# Substitutions in an antibody against a DUF35 domain-containing protein

The target, a bacterial DUF35 domain-containing protein: MTTQTALREDTFRETPDGFTLLASRCHHCGHVSFPPATLCVACRAEALKPIDLGGRAELLCSTTVHMPSEHFAAGYTVGYVTMPGGQRIFTPLAPADDTPLTPGMPLKLEIAAMWQDDGTDIVAHRFVPDPA

The starting antibody Fv, numbered sequentially along each chain: VH: DVQLQESGPSLVKPSQTLSLTCSVTGDSVKYGQWSWIRKFPGNRLEYMGYVYDDGFSLYNPSLKSRISITRDTSKNQYYLDLNSVTTEDTATYYCANLYRGYWGQGTLVTVSA VL: DIVLTQSPATLSVTPGNSVSLSCRASQSVSFDLHWYQQKSHESPRLLIKYTFLRASGIPSRFSGSGSGTDFTLSINSVETEDFGMYFCQQSHVPPYTFGGGTKLEIK

Computed backbone of the complex, before any changes:
């Protein structure tokens, strides 16, 4: 069995209902920070508590990145999604061959292996089409 | 299909507490932002506040000393309590989830002696 | 509080013509500006979210544009069912606020 480790461990967790993204809510002003933070960027209070953002989203916009990176060939997709609470999250996207990305489409959170380091899968969040 | 329905008194006397219930079917109040909005005579809309997944509530500062928004996930309901009402609180009250576009039918509440 | 100023207050139009409704914010709300329609004796109906994204079931004759402080709702070829009130709403900074509305009426 391939071992796994998260690229960024404090951004998601598994629940009985599936994976959720993790964020922080400022209890002074209500601002939500993703990834989780200890200082509120809106009001600078240190009254942040963890919250779950869920695993459902809606596509706001997407683009194809044409510069290759260390681990990804050119042509990968990123974009903004909106979570049920109204938060805008910039995230990798994985379009399906027969489901092109269109604004407004429903998406679901997926935790996927992005590459391997020495036999260890590096897993991270992404959003994929959620055909209803 | 998601439906929101307000229930509560249509007439409240000044200085009393206005209490309304929003009953939700077809979606769970456990997730997302569940709001109360009111519409005054003359078509002015006011966002009163919300309750969110973590039980956090955020209120319009103009109402903060008088307002409470809570939920009961076992009944799939959330609630508005507005204390110490005056005739200026006469309005149509809506429950809503603005990000999902769900609104109740609205309930007119008149505050009169 | 962020003030949203809608103009005009009333817009009279013959069905088949196109119109634009304006919403100006007192400070930037980025793209967190939404549009609602409310017909007489009905609840508000979400038309456009996040400046440009049509809500489910909304006809393509409705479109939104803008950013920051200046936003526009456009209705191409107005139909008789489109008459009513239109409100903008911002969700950038609590307390969330609504505009004063534009009444779209038959000319």
């Amino acid at each position: 069995m391939t071992t796994q480790t998260a690229l960024r461990e404090d951004t998601f967790r598994e629940t009985p209902d599936g994976f959720t993204l993790l964020a922080s809510r400022c209890h002074h002003c209500g601002h939500v920070s993703f990834p989780p933070a200890t200082l509120c960027v809106a009001c600078r209070a240190e009254a942040l508590k963890p919250i779950d953002l869920g695993g459902r989203a809606e596509l706001l916009c997407s683009t194809t990145v044409h510069m290759p990176s260390e681990h990804f060939a050119a042509g990968y997709t990123v974009g903004y999604v909106t979570m049920p609470g109204g938060q805008r999250i910039f995230t990798p996207l994985a379009p399906a061959d027969d489901t092109p990305l269109t604004p407004g489409m429903p998406l679901k959170l997926e935790i996927a292996a992005m590459w391997q380091d020495d036999g260890t899968d590096i897993v991270a969040h992404r959003f994929v089409p959620d055909p209803a | 299909d998601v439906q929101l329905q307000e229930s509560g008194p249509s007439l409240v006397k000044p200085s009393q507490t206005l209490s309304l219930t929003c009953s939700v079917t077809g979606d769970s109040v456990k997730y997302g932002q569940w709001s109360w909005i009111r519409k005054f005579p003359g078509n002015r809309l006011e966002y009163m506040g919300y309750v969110y997944d973590d039980g956090f509530s955020l209120y319009n500062p103009s109402l903060k000393s008088r307002i409470s928004i809570t939920r009961d996930t076992s009944k799939n309901q959330y609630y508005l309590d507005l204390n110490s009402v005056t005739t200026e609180d006469t309005a149509t009250y809506y429950c809503a989830n603005l990000y999902r576009g769900y609104w109740g039918q609205g309930t007119l509440v008149t505050v009169s002696a | 509080d962020i003030v949203l100023t809608q103009s005009p207050a009333t817009l009279s139009v013959t069905p088949g013509n196109s119109v634009s409704l304006s919403c100006r914010a007192s400070q930037s709300v980025s793209f967190d500006l939404h549009w609602y329609q409310q017909k007489s004796h009905e609840s508000p109906r979400l038309l456009i979210k996040y400046t440009f994204l049509r809500a489910s079931g909304i006809p393509s004759r409705f479109s939104g544009s803008g950013s920051g402080t200046d936003f526009t709702l456009s209705i191409n070829s107005v139909e008789t069912e489109d008459f009513g009130m239109y409100f903008c709403q911002q969700s950038h900074v609590p307390p969330y606020t609504f505009g004063g509305g534009t009444k779209l009426e038959i000319k």

All structures and binding effects described here are predicted by computer rather than measured in a lab.

1. The first candidate puts tyrosine in place of H:Gly32, phenylalanine in place of H:Tyr52 and tryptophan in place of H:Asp54 (H: and L: mark the heavy and light chains; target residues have no prefix). The glycine has no stable contact, H:Tyr52 rests on Arg25 and Gly85 and hydrogen-bonds to Gln87, and H:Asp54 salt-bridges Arg25 and touches Ile51. It ranks far worse than the start. No reliable binding mode emerges, possibly because a bulky ring replaces Arg25's acidic partner.

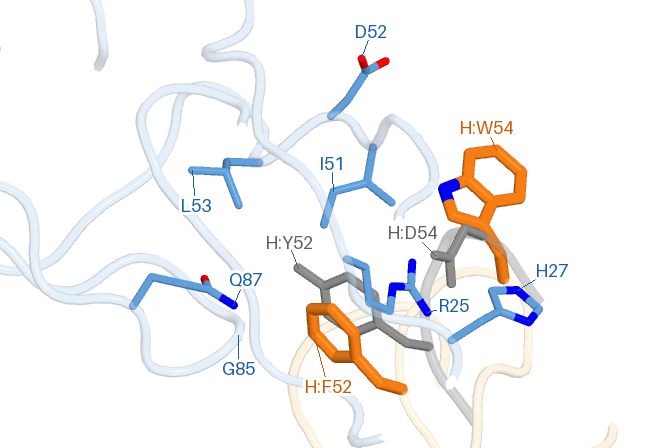
Phenylalanine at H:52 and tryptophan at H:54 near Arg25, Ile51 and Gln87, with old side chains gray, new ones orange and target residues blue. In every panel, a dashed line is a polar contact in that particular model; the description keeps to bonds found in a majority of the models.

2. Next come glutamate in place of L:Ser30, which hydrogen-bonds to Arg88, and methionine in place of L:Phe31, which has no regular partner. The pair is predicted to improve binding and becomes the working design. L:Glu30 salt-bridges Arg88, the methionine grazes Leu60 and Arg88, and H:Tyr99 gains contacts with Met83 and Pro84. A second acid beside the positive Arg88 plausibly helps, though neither substitution is tested alone.

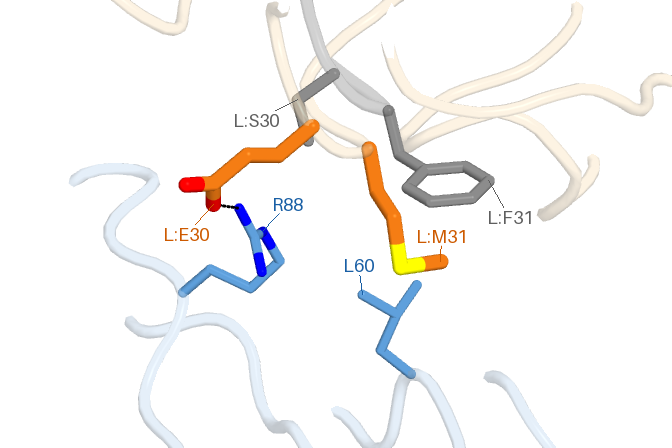
Glutamate at L:30 and methionine at L:31, with Leu60 and Arg88.

3. This candidate has asparagine in place of H:Tyr50, glycine in place of H:Asp54 and tryptophan in place of H:Phe56. All three originals contact Arg25, and the phenylalanine also lies against His27 and Gly30. It underperforms the working design in silico. Asparagine and glycine make no lasting contact and tryptophan keeps only His27, so leaving Arg25 unattended is the likely cost.

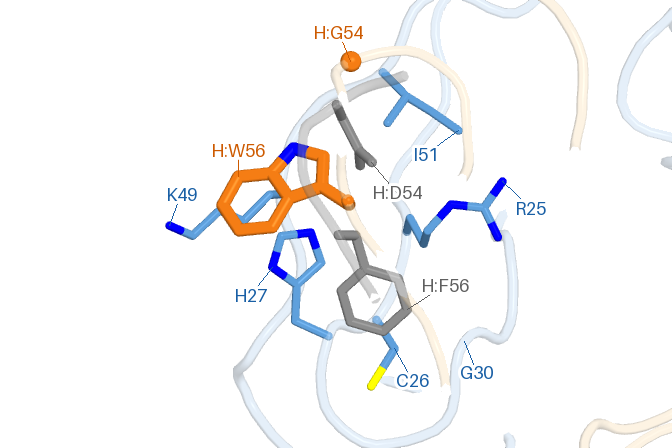
Tryptophan at H:56 and glycine at H:54, with Arg25, His27 and Ile51.

4. Aspartate goes in place of H:Tyr52, leucine in place of H:Tyr99 and aspartate in place of L:Glu30. These respectively touch Arg25, cover Met83, Pro84 and Gly86, and pair with Arg88. The result ranks worse. Both aspartates form salt bridges, but leucine only brushes Gly85 and Gly86. Losing H:Tyr99's packing and its hydrogen bond to the Met83 backbone probably outweighs the added charge pair.

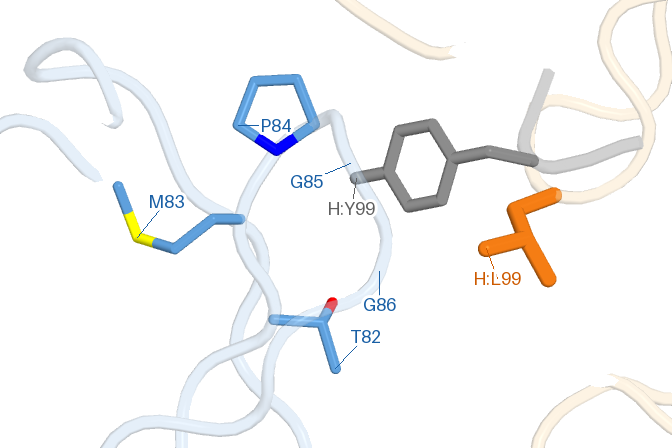
Leucine at H:99 beside the stretch from Thr82 to Gly86.

5. Tyrosine in place of L:Asp32 and arginine in place of L:Phe52 alter residues that salt-bridge Arg88 and lean on Leu60, respectively. They are predicted to impair binding severely. The complex is too uncertain to read contacts from, but removing an acid near arginine and placing a charge near leucine could both hurt.

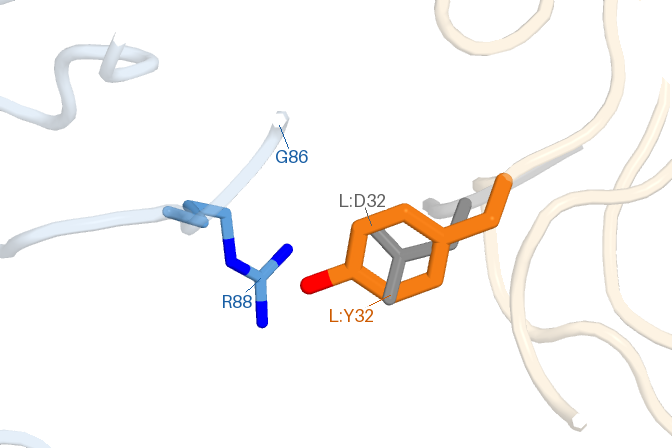
Tyrosine at L:32, with Gly86 and Arg88.

6. Here glutamine stands in place of L:Asp32, Arg88's partner, and tyrosine in place of L:Leu53, which sits against Leu60, Pro103 and Gly104. The candidate ranks far worse. The antibody shifts: glutamine hardly reaches Arg88, tyrosine lies on Leu60 and Cys61, and H:Tyr99 leaves Met83 and Pro84. The larger ring may not fit the leucine's spot, and the lost salt bridge may contribute.

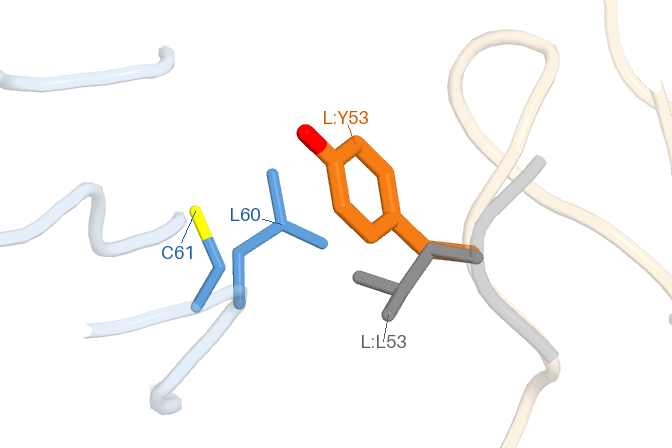
Tyrosine at L:53 near Leu60 and Cys61, with the previous binder overlaid on the new pose.

7. This candidate carries glycine in place of L:Asp32, phenylalanine in place of L:Tyr50 and leucine in place of L:Phe52. Between them, the originals contact Arg88, Leu60 and Thr82, and the tyrosine hydrogen-bonds to the Gly86 backbone. In silico, it underperforms by a wide margin. Glycine and leucine lose touch with the target, while phenylalanine meets Thr82 and Gly86 without the hydrogen bond. Any of these losses could matter.

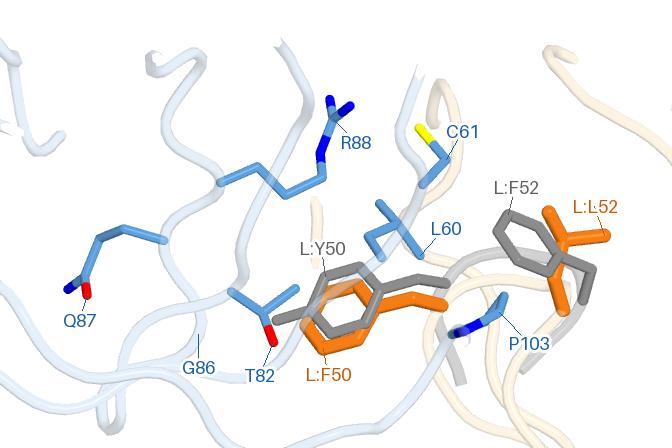
Phenylalanine at L:50 and leucine at L:52, with Leu60, Thr82, Gly86 and Arg88.

8. Glycine in place of H:Asp54 and serine in place of H:Phe56 change two partners of Arg25, while valine in place of L:Leu53 changes the residue on Leu60, Pro103 and Gly104. The trio ranks much worse. It has no dependable docked position, perhaps because shorter side chains give up contact on two patches at once.

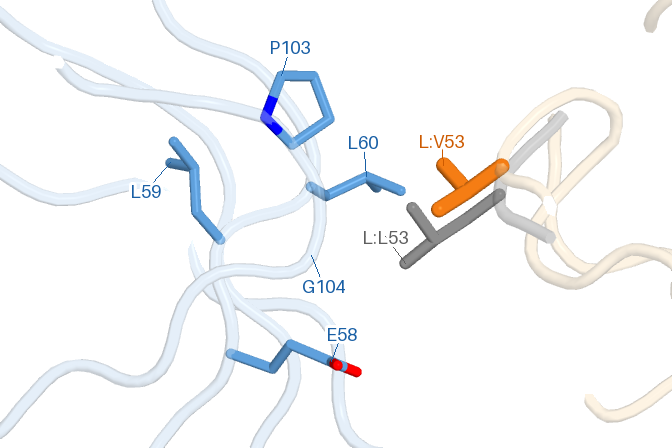
Valine at L:53, with Leu60, Pro103 and Gly104.

9. Glutamate goes in place of H:Tyr52, which rests on Arg25, and histidine in place of L:Pro94, which skims Cys29. This candidate outperforms the working design in silico and replaces it. Glutamate keeps the Arg25 packing and adds a salt bridge, although H:Tyr50 loses its hydrogen bond there. Histidine still only skims Cys29, so the charge pair is a plausible, though unisolated, explanation.

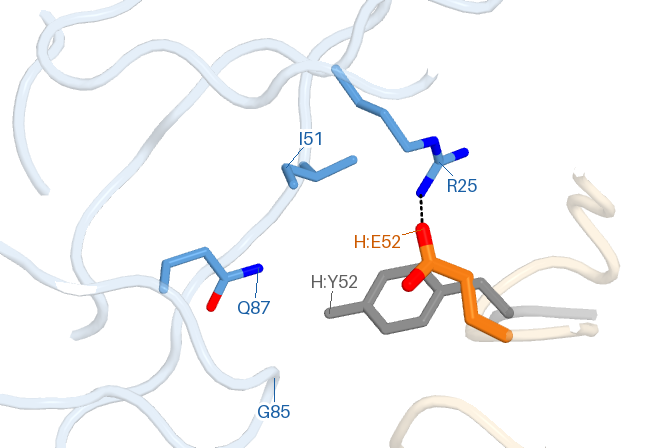
Glutamate at H:52, with Arg25, Ile51, Gly85 and Gln87.

10. Now glutamine stands in place of H:Leu58, asparagine in place of L:Tyr50 and tyrosine in place of L:Leu53. The first original touches Cys29, and the other two span Leu60, Thr82, Gly86, Pro103 and Gly104. Together the substitutions are predicted to impair binding greatly. Glutamine hydrogen-bonds to the Cys29 backbone, but asparagine keeps only Leu60, and the antibody moves, separating L:Glu30 from Arg88. L:Tyr53 again settles on Leu60 and Cys61, adding to the suspicion that it displaces the binder.

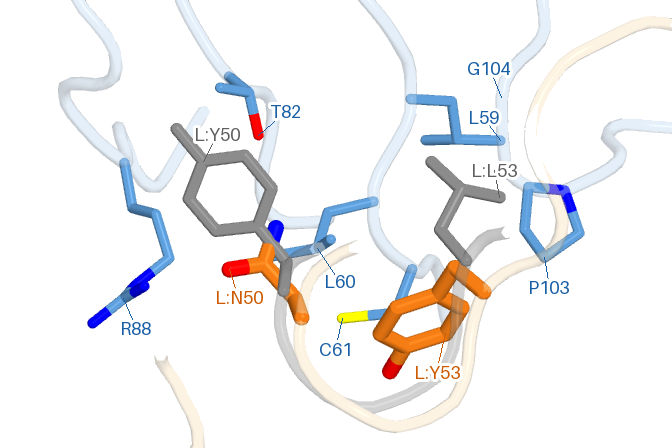
Tyrosine at L:53 and asparagine at L:50, with Leu60, Cys61, Thr82 and Pro103.

11. Proline in place of H:Ser28 and isoleucine in place of H:Val29 change two residues with no consistent target contact. The candidate ranks about level, and the working design stays. Neither newcomer engages the target, which probably explains the indifference.

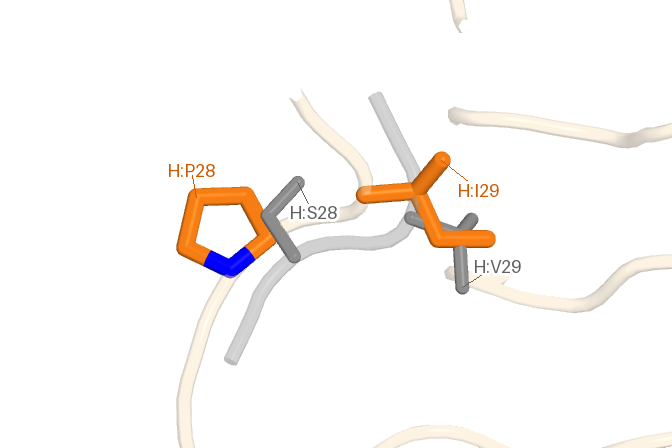
Proline at H:28 and isoleucine at H:29, with no target residue near enough to draw.

12. Aspartate in place of H:Glu52 and phenylalanine in place of L:Asp32 change acids paired with Arg25 and Arg88, respectively. This one underperforms heavily in silico. The shorter aspartate keeps its salt bridge but loses its packing. Phenylalanine merely grazes Gly86 and Arg88, while L:Tyr50 loses its hydrogen bond and L:Phe52 leaves Leu60, suggesting that a ring at L:32 unsettles its neighbors.

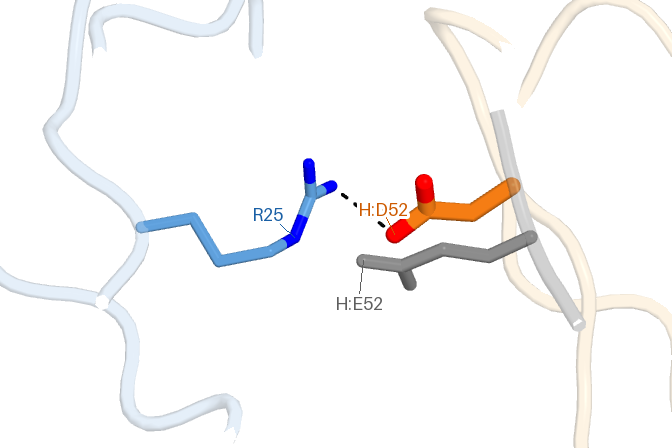
Aspartate at H:52 beside Arg25.

13. Lysine goes in place of H:Val29, tyrosine in place of H:Arg100 and serine in place of L:Val93, none of which holds a target contact. The candidate ranks better and becomes the working design. Of the three, only tyrosine meets the target, at Pro84. Elsewhere, H:Lys30 gains a salt bridge to Asp17 and H:Tyr31 reaches Asp52 and Leu53, while some Leu60 and Gly86 contacts lapse. Aromatic rings pack well on proline, but an adjusted first heavy-chain loop may matter too.

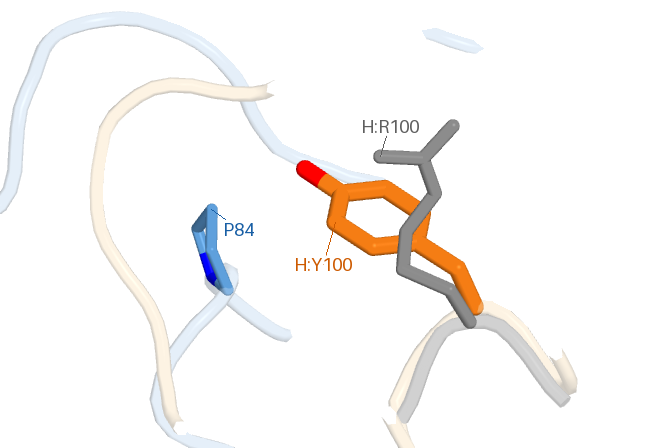
Tyrosine at H:100 beside Pro84.

14. This candidate tries isoleucine in place of H:Tyr31, which covers Asp52, Leu53, Gly54 and Pro84, and glutamine in place of L:Asp32, which salt-bridges Arg88. Predicted binding is essentially unchanged, and neither substitution is kept. Isoleucine retains only Pro84, and H:Lys30 loses Asp17. Glutamine hydrogen-bonds to Arg88 and the Gly86 backbone, so a neutral polar residue can apparently serve here. The contacts do not explain why the heavy-chain losses cost so little.

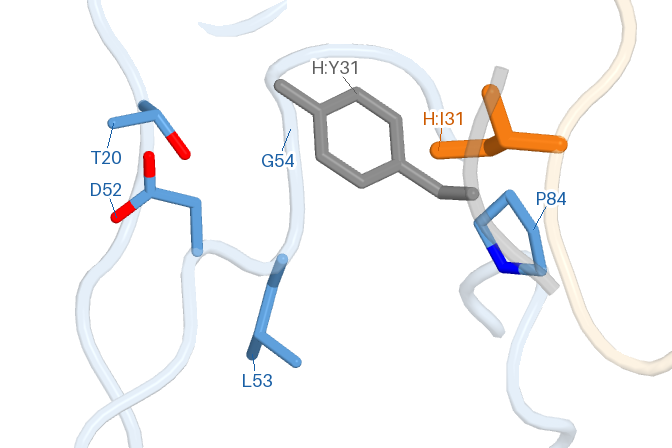
Isoleucine at H:31, with Asp52, Leu53, Gly54 and Pro84.

The best design is candidate 13, which also carries the substitutions from candidates 2 and 9. It ranks far better than the start and has a confidently predicted interface.

Its sequence: VH: DVQLQESGPSLVKPSQTLSLTCSVTGDSKKYGQWSWIRKFPGNRLEYMGYVEDDGFSLYNPSLKSRISITRDTSKNQYYLDLNSVTTEDTATYYCANLYYGYWGQGTLVTVSA VL: DIVLTQSPATLSVTPGNSVSLSCRASQSVEMDLHWYQQKSHESPRLLIKYTFLRASGIPSRFSGSGSGTDFTLSINSVETEDFGMYFCQQSHSHPYTFGGGTKLEIK

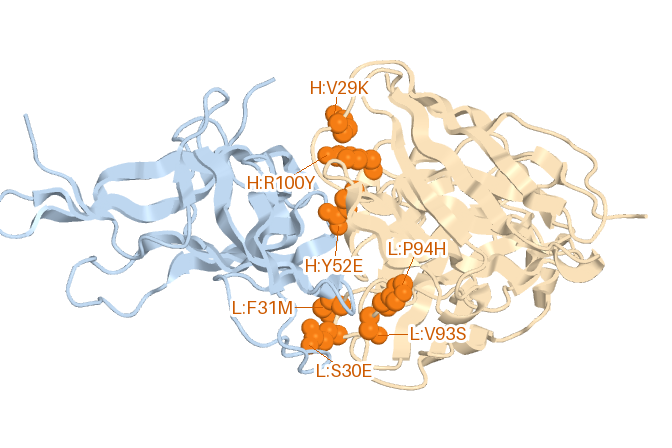
The final complex, with the target pale blue, the binder pale orange and side chains that differ from the start as orange spheres.

The predictions favor a binder that brings acids to two target arginines: H:Glu52 and H:Asp54 to Arg25, and L:Glu30 and L:Asp32 to Arg88. They also favor aromatic rings close by, with H:Phe56 on Arg25 and His27, H:Tyr99 and H:Tyr100 along Thr82 to Pro84, and L:Tyr50 bonded to the Gly86 backbone. Hydrophobic L:Phe52 and L:Leu53 cover Leu60, Pro103 and Gly104, while H:Lys30 and L:Lys49 pair with Asp17 and Glu58.

Because the substitutions come in groups, warnings about single positions are inferences. The predictions disfavor stripping Arg25 of its partners, shrinking H:Tyr99 or L:Tyr50, and putting tyrosine at L:53. At L:32, glutamine is tolerated in one setting, but glycine and aromatic rings appear only in candidates that rank far worse.